# Redesigning a nanobody against a pentatricopeptide repeat-containing protein from Poales

Target sequence (possibly one domain of the protein): MLRFGTQLHARISKNGLYASNTFVCNSFISLYANCGLTDESEQVFHEMPKRDVISWNSVIQGLGQNGCSRKALEIAETALDSNVCNENTFIAILTSCSHAGLVVEGLNYFNLMSQKYGIEPKLDHYICAIDMLGRAGRLQQAYDLLRRMPFAADSVAWSTLLNACLIHKNITEGRSAAREL

Starting nanobody, numbered sequentially along the chain: QVQLQESGGGLVQAGGSLRLSCAASGRTSSITIMGWFRKAPGKEREFVAAIDLKSSSEYYADSVKGRFAFSRDNAKNTVYLQMNSLKPEDTAVYYCVALGEDEHMDGEKEFQSYWGQGTQVTVSS

The two are predicted to dock like this:
Amino acid sequence: MLRFGTQLHARISKNGLYASNTFVCNSFISLYANCGLTDESEQVFHEMPKRDVISWNSVIQGLGQNGCSRKALEIAETALDSNVCNENTFIAILTSCSHAGLVVEGLNYFNLMSQKYGIEPKLDHYICAIDMLGRAGRLQQAYDLLRRMPFAADSVAWSTLLNACLIHKNITEGRSAAREL
Amino acid sequence: QVQLQESGGGLVQAGGSLRLSCAASGRTSSITIMGWFRKAPGKEREFVAAIDLKSSSEYYADSVKGRFAFSRDNAKNTVYLQMNSLKPEDTAVYYCVALGEDEHMDGEKEFQSYWGQGTQVTVSS
Repeated sequence: MLRFGTQLHARISKNGLYASNTFVCNSFISLYANCGLTDESEQVFHEMPKRDVISWNSVIQGLGQNGCSRKALEIAETALDSNVCNENTFIAILTSCSHAGLVVEGLNYFNLMSQKYGIEPKLDHYICAIDMLGRAGRLQQAYDLLRRMPFAADSVAWSTLLNACLIHKNITEGRSAAREL
Repeated sequence: QVQLQESGGGLVQAGGSLRLSCAASGRTSSITIMGWFRKAPGKEREFVAAIDLKSSSEYYADSVKGRFAFSRDNAKNTVYLQMNSLKPEDTAVYYCVALGEDEHMDGEKEFQSYWGQGTQVTVSS
């Protein structure tokens, strides 16, 4: 995958198609990010002549999934200040917060979606928030949110909560076993 | 404290049926949700189904919807999962889970989760 994608990227760059095709650039942002090559992903993003909301969402998500969540949020703030955002921008923001354990920040972005940006949270945004709370061990808050959201919980919502419960059960049991040694 | 006991697993031919049970004992009045997840070798844990004991609302993973169904015996604090039209990909260890909220004397609620030990379901082709 990476070797083929890198060769294709070089051929497209030599032919000059790179700079004129936002879709191609967005694809390379995601390709490099999925391979853990965050510097290369950001370089594509910064060098492309025309960015759309997909460009912004791709680089934000790529940074967040590679452990660069603070940088992802800095770029997200630029997108929000420029009013280049949609529902998927907030998915990228919330998942970045979830991976980094930034619960206070993530809940603030979740509330600002509708209050400041006029974007109503959908089921997927609630699931991201439940996952964020669950990863942080805030199981009561995750459960309360699942019960209060204005959507019927689906299998993803329940699996997200149940997996968080299992993970934190396993952590508790592992600590007890280690103490008995 | 709540304890969960699963039963009803076993070996069955593809297309067959099994009925899993999960009996709760102890302080069962705090339980609000009961459900199942499954773990197959080499796969991630997968949500199967849940029932809200107060509203009787039932939730099913897409992979089992229409084939699996809940029933209950409230007198025995037991939920059942009827599994029909079983496929080899349903082969897994099935774990019962219960979620509840204990109320403290000051009115504060404390979330608790309870887990069974699992029961093996094997579906041969």

None of these binders has been made or assayed, so all structures and effects on binding are predictions.

## Round 1: Y59K and E101Q

Together, Y59K in CDR2 and E101Q in CDR3 are computed to be unfavorable. In the starting binder, Tyr59 rests against the target's Trp158. Glu101 hydrogen-bonds to the target's Gln140 and touches Tyr143, although it also lies near the like-charged Asp144.

The variant cannot be placed reliably on the target, so there are no new contacts to compare. Trading an aromatic ring for a flexible, charged lysine could be costly, but the two changes cannot be judged separately. The starting design remains the current lead.

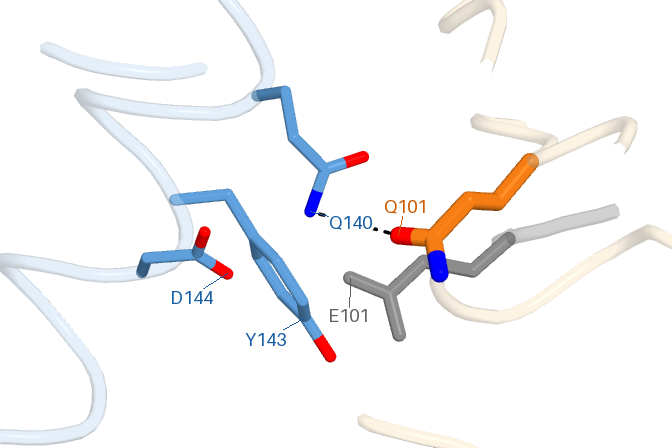
The binder's E101Q change, with the old side chain in gray, the new one in orange and target residues Gln140, Tyr143 and Asp144 in blue. Throughout, dashed lines are the polar contacts of just the one model drawn; some don't hold up in repeat predictions, and the text doesn't count them.

## Round 2: T32E

T32E, in CDR1, is computed to be favorable. The binder's Thr32 hydrogen-bonds to the target's Tyr143. Glutamate keeps a hydrogen bond to that tyrosine and also forms a salt bridge with the target's Arg147. Its longer, negatively charged side chain can serve both neighbors, which plausibly explains the gain. Glu32 becomes part of the current lead.

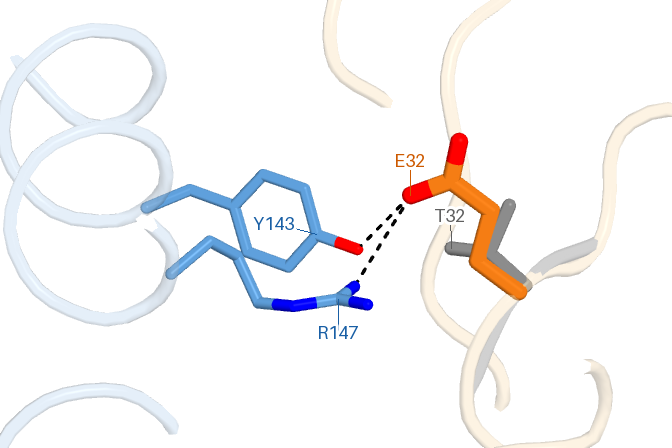
T32E beside target residues Tyr143 and Arg147.

## Round 3: E32G

With E32G, the computed effect is neutral. Glycine has no side chain, so the hydrogen bond and salt bridge disappear, leaving only faint contact with the target's Tyr143 and Arg147. Elsewhere, the binder's Ile33 meets Tyr143, its Ala50 meets Trp158, and its Tyr59 shifts from the target's Ala153 to Ala152.

The new packing may offset the lost polar contacts. Either way, the salt bridge is evidently dispensable in this setting. The current lead keeps Glu32.

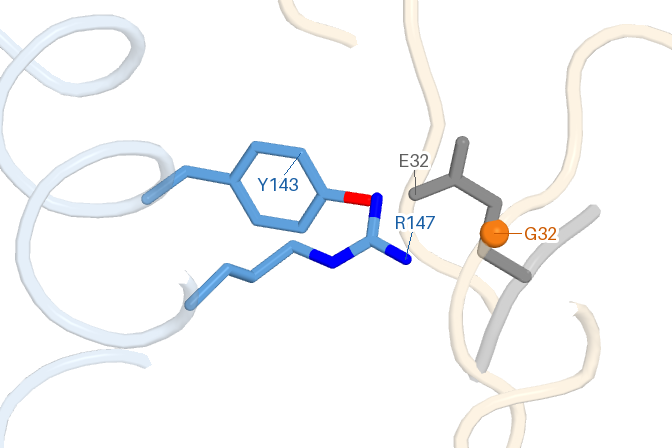
E32G with the target's Tyr143 and Arg147.

## Round 4: Y59M

The CDR2 change Y59M is computed to be unfavorable. In the current lead, Tyr59 lies against the target's Ala153 and Trp158. Methionine still reaches Trp158 but contacts Asp154 in place of Ala153. A flexible chain probably covers this surface less well than a flat, rigid ring does, so a retained contact need not be an equally good one. Tyr59 stays.

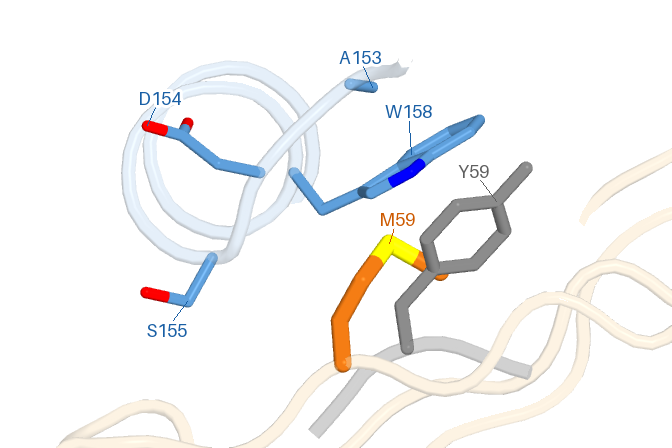
Y59M among target residues Ala153, Asp154, Ser155 and Trp158.

## Round 5: S113T

For S113T, in CDR3, the computed result is strongly unfavorable. The binder's Ser113 sits against the target's Cys165, whereas the threonine variant yields no trustworthy model of the complex.

Threonine adds only a methyl group, but that creates a branch at the beta carbon, right beside the backbone. The branch might crowd the site or alter the loop's conformation, though there are no contacts with which to check this. The change is discarded.

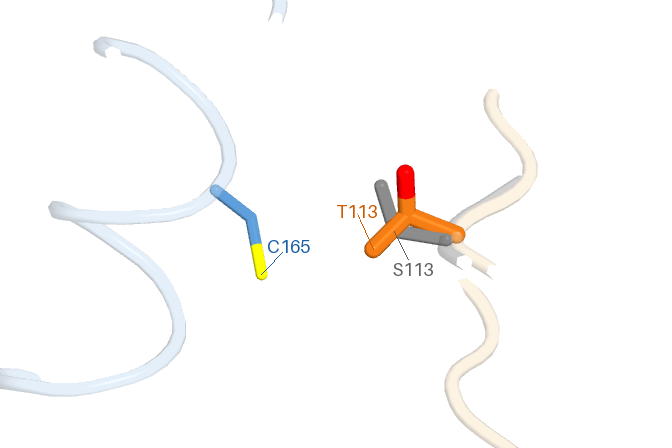
S113T next to the target's Cys165.

## Round 6: E32I and K109N

Combining E32I in CDR1 with K109N in CDR3 is computed to be unfavorable. Isoleucine touches the target's Tyr143 but can form neither the hydrogen bond to it nor the salt bridge to Arg147. At binder position 109, asparagine only grazes the target's Gln140, as lysine does.

The effects spread. The binder's Ile33 gains contact with Tyr143 and its Asp52 with Trp158, while its Leu99 moves from Leu162 to Leu139. Its Glu101 loses the hydrogen bond to Gln140 and is no longer near Asp144. Lost polar contacts may contribute, but neither change can be singled out, and neither is kept.

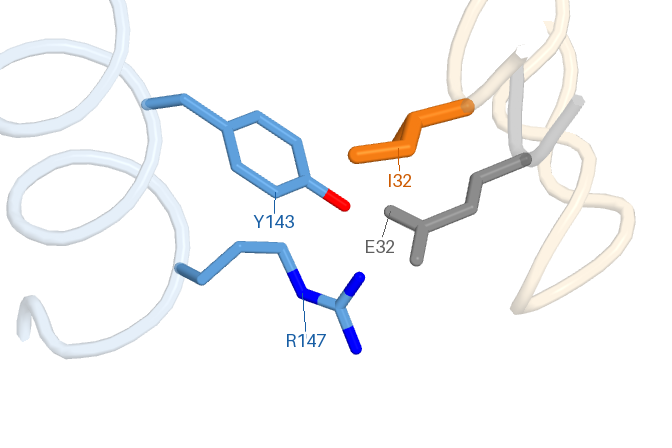
E32I alongside target residues Tyr143 and Arg147.

## Round 7: Y59L

Y59L, too, is computed to be unfavorable. Like methionine, leucine at binder position 59 keeps contact with the target's Trp158 and exchanges Ala153 for Asp154. With both a straight and a branched nonpolar side chain falling short, hydrophobicity alone seems insufficient. Tyrosine's ring, its hydroxyl or both probably matter, and the current lead retains it.

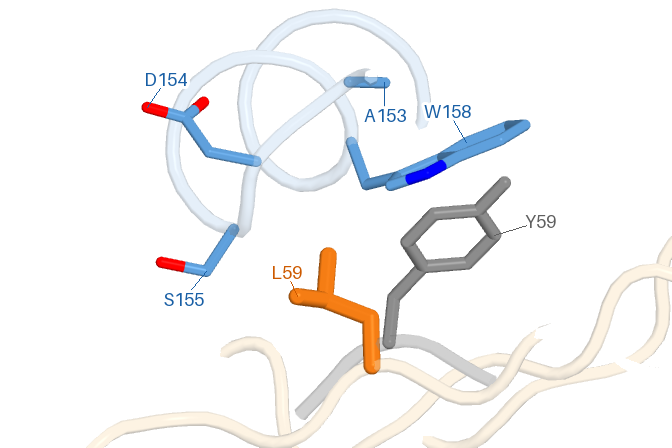
Y59L with the target's Ala153, Asp154, Ser155 and Trp158.

## Round 8: L99I

In CDR3, L99I is computed to make little difference. The binder's Leu99 nestles against the target's Tyr143 and Leu162. Isoleucine keeps both and adds Trp158, while the binder's Tyr59 picks up Asp154. The two isomers offer similar nonpolar bulk, which may be all this spot needs, and the added contacts bring no clear benefit. Leu99 is retained.

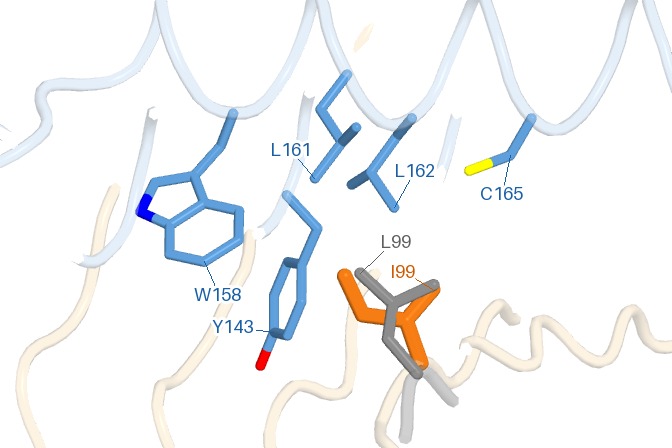
L99I amid target residues Tyr143, Trp158, Leu161, Leu162 and Cys165.

## Round 9: I33V and K54R

The pairing of I33V in CDR1 with K54R in CDR2 is computed to be favorable. Valine is slightly smaller than isoleucine but preserves the contact with the target's Trp158. The binder's Lys54 has no persistent partner, whereas Arg54 lies against the target's Arg147.

That brings like charges together, but the flat guanidinium groups of arginines can stack, and the binder's acidic Glu32 and Asp52 may soften the repulsion. Meanwhile, the binder's Tyr59 moves from Ala153 to Asp154 and Ser155, and its Phe47 leaves Ser155 and Trp158. The gain could come from either change or from this resettling. Both changes enter the current lead.

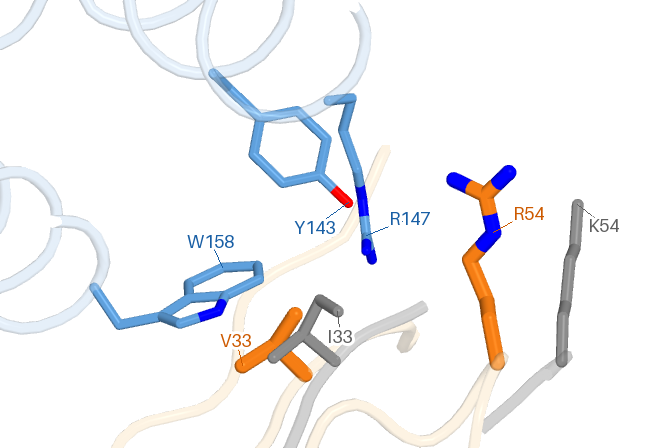
I33V and K54R near the target's Tyr143, Arg147 and Trp158.

## Round 10: V33T and E101D

Introducing V33T with E101D leaves computed binding about level. Threonine resembles valine in shape, and at binder position 33 it keeps the target's Trp158 while adding packing and a hydrogen bond with Tyr143. The shorter Asp101 gives up glutamate's contacts and merely brushes the target's Gln140.

The binder's Phe47 regains Ser155 and Trp158, and its Ala50 also meets Trp158. However, its Phe37 leaves Leu166, and Arg147 loses both the salt bridge from the binder's Asp52 and the packing from Arg54. Gains and losses may cancel. The current lead is unchanged.

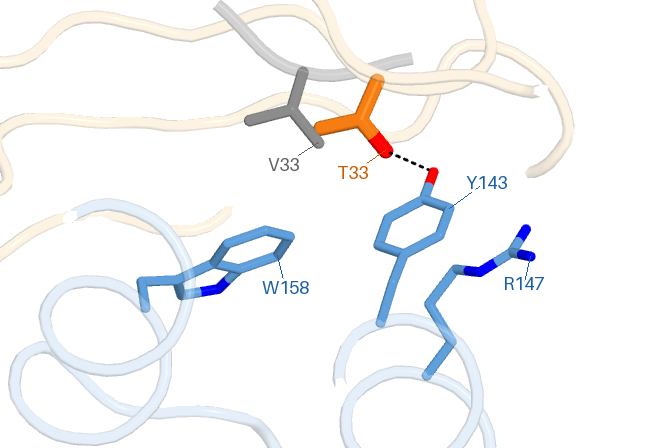
V33T with target residues Tyr143, Arg147 and Trp158.

## Round 11: F111L

Shrinking a CDR3 side chain with F111L is computed to be favorable. The binder's Phe111 contacts the target's Leu139, Gln140, Tyr143 and Cys165, and its backbone hydrogen-bonds to Gln140. Leucine preserves all of this except the Cys165 contact.

The binder's Leu99 now reaches Leu161 and Cys165, and the backbone of its Glu110 gains a hydrogen bond to Gln140, although its Trp115 leaves Cys165. A smaller hydrophobic residue may let the whole loop settle more closely against the target's helices. Leu111 is carried forward.

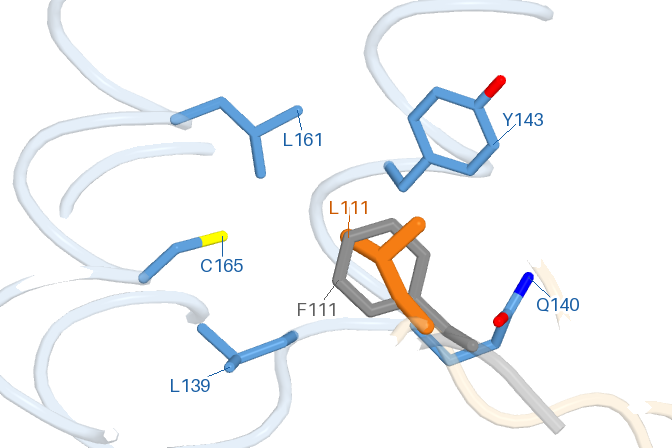
F111L among the target's Leu139, Gln140, Tyr143, Leu161 and Cys165.

## Round 12: K109L

K109L is computed to be roughly neutral. The binder's Lys109 hardly reaches the target's Gln140, while leucine makes proper contact with it. Elsewhere, the binder's Glu32 loses its salt bridge to Arg147. These effects may balance, or a nonpolar contact with a polar glutamine may simply be worth little. Lys109 stays in the current lead.

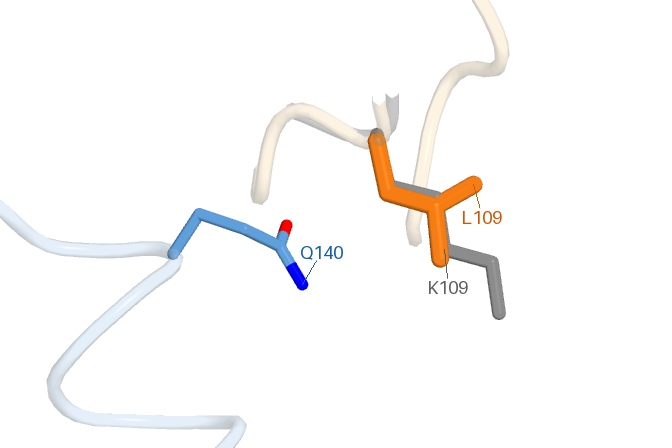
K109L beside the target's Gln140.

## Round 13: Y59R

The change Y59R is computed to be highly unfavorable. The binder's Tyr59 covers the target's Asp154, Ser155 and Trp158, but arginine abandons them and only skims Val156 and Ser159. The binder also loses the contacts of Asp52 with Trp158 and Arg54 with Arg147, along with the Glu110 backbone hydrogen bond to Gln140.

Losses so widely spread suggest that the tyrosine helps position the whole binder. A long, positively charged side chain appears a poor substitute, even with an aspartate nearby. Tyr59 is kept.

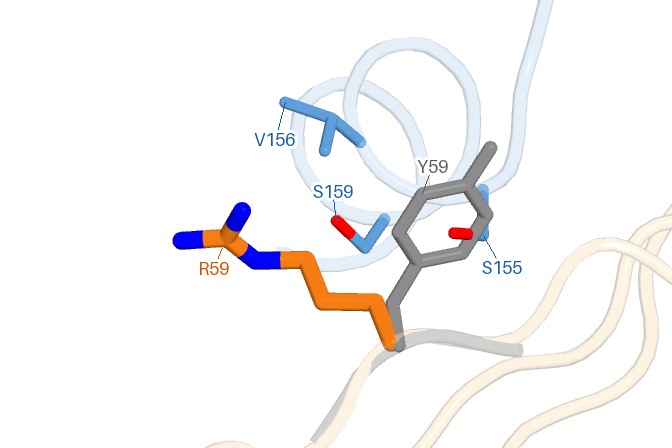
Y59R, with the old binder overlaid on the new pose, near target residues Ser155, Val156 and Ser159.

## Round 14: S113A

Little changes in the computed outcome with S113A. Alanine at binder position 113 touches the target's Cys165 just as serine does. Since removing the hydroxyl has no clear cost, that group probably contributes little. The current lead keeps Ser113.

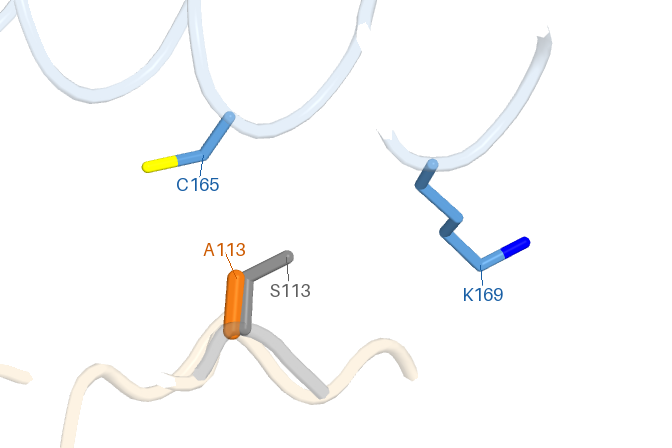
S113A with the target's Cys165 and Lys169.

## Round 15: L99I

Tried now alongside Val33, Arg54 and Leu111, L99I is again computed to be neutral. Here the binder's Leu99 contacts the target's Leu161, Leu162 and Cys165. Isoleucine holds on to Leu162 and swaps the others for Tyr143, while the binder's Val97 loses Leu162. This hydrophobic patch seems to accept either packing arrangement, and Leu99 remains.

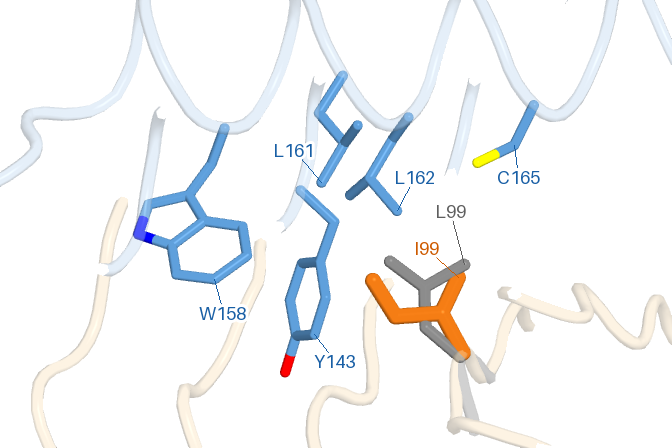
L99I surrounded by target residues Tyr143, Trp158, Leu161, Leu162 and Cys165.

## Round 16: S113N

S113N is computed to be neither favorable nor unfavorable. Asparagine maintains the contact with the target's Cys165, and the binder's Glu32 gains packing against Tyr143.

Asparagine is larger than threonine, so size alone is unlikely to explain round 5. Serine, alanine and asparagine all lack a beta branch, which may be the relevant distinction, though threonine was tried on an earlier lead. Ser113 is left in place.

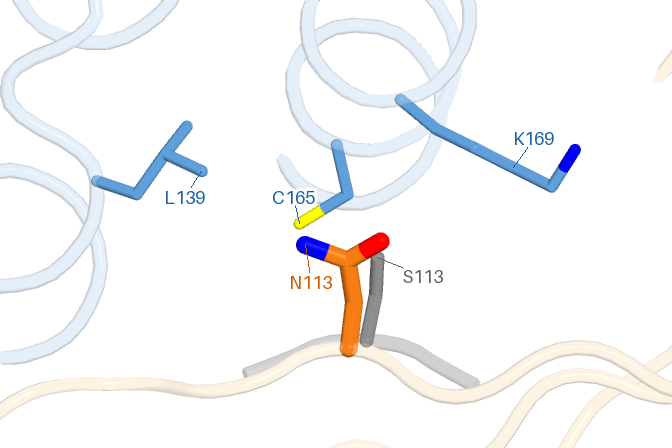
S113N near the target's Leu139, Cys165 and Lys169.

## Round 17: E32Q

Removing the charge with E32Q is computed to be very unfavorable. Glutamine at binder position 32 still touches the target's Tyr143, but the hydrogen bond to it and the salt bridge to Arg147 are gone. The binder's Tyr59 gains contact with Ala153.

The lost bonds do not fully explain such a large drop, because glycine loses them too in round 3 at no clear cost. Perhaps a bulky side chain is a burden here unless it makes those bonds, or the charge matters more once the binder's Arg54 lies beside Arg147. Glu32 is retained.

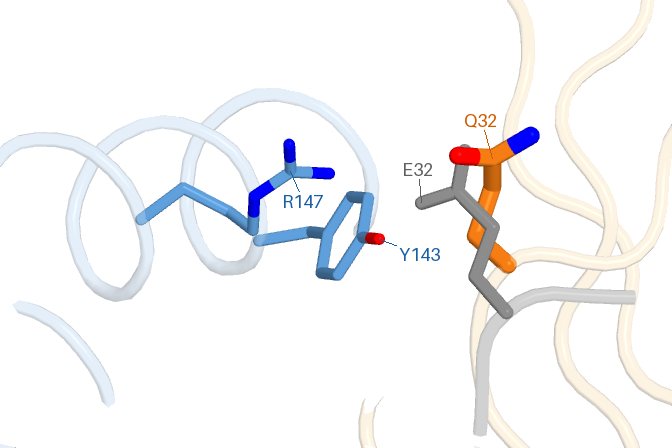
E32Q facing target residues Tyr143 and Arg147.

## The resulting design

The best design is the lead from round 11, carrying T32E, I33V, K54R and F111L. It is computed to be far more favorable than the starting nanobody, and its interface is predicted with confidence.

Final sequence: QVQLQESGGGLVQAGGSLRLSCAASGRTSSIEVMGWFRKAPGKEREFVAAIDLRSSSEYYADSVKGRFAFSRDNAKNTVYLQMNSLKPEDTAVYYCVALGEDEHMDGEKELQSYWGQGTQVTVSS

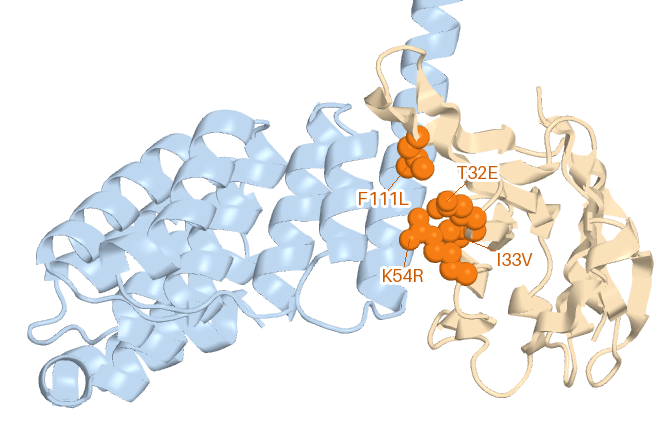
The whole final complex, with the target in pale blue, the binder in pale orange and side chains that differ from the start as orange spheres.

## What this target wants from a binder

The predictions favor nonpolar coverage of the target's helical surface. The binder's Val33 and Tyr59 meet Trp158, while its Phe37, Phe47, Val97 and Leu99 gather around Leu162. Its Arg45 and Trp115 cover Leu166. Several of these are framework residues whose contacts are modelled but whose importance is not probed by any change.

Tyrosine is preferred at binder position 59, where methionine, leucine and especially arginine fare worse. Position 99 accepts leucine or isoleucine. At position 111, leucine is favored over phenylalanine against the target's Leu139, Gln140 and Tyr143, with the CDR3 backbone hydrogen-bonding to Gln140.

Near the target's Tyr143 and Arg147, the predictions favor glutamate at binder position 32, with Asp52 also pairing with the arginine. Glycine is tolerated at 32 in an earlier lead, but glutamine is best avoided. Val33 and Arg54 are supported only as a pair, and the value of Glu101 is never isolated. Position 109 shows no gain from leucine. At position 113, against the target's Cys165, the predictions allow serine, alanine or asparagine and argue against the beta-branched threonine.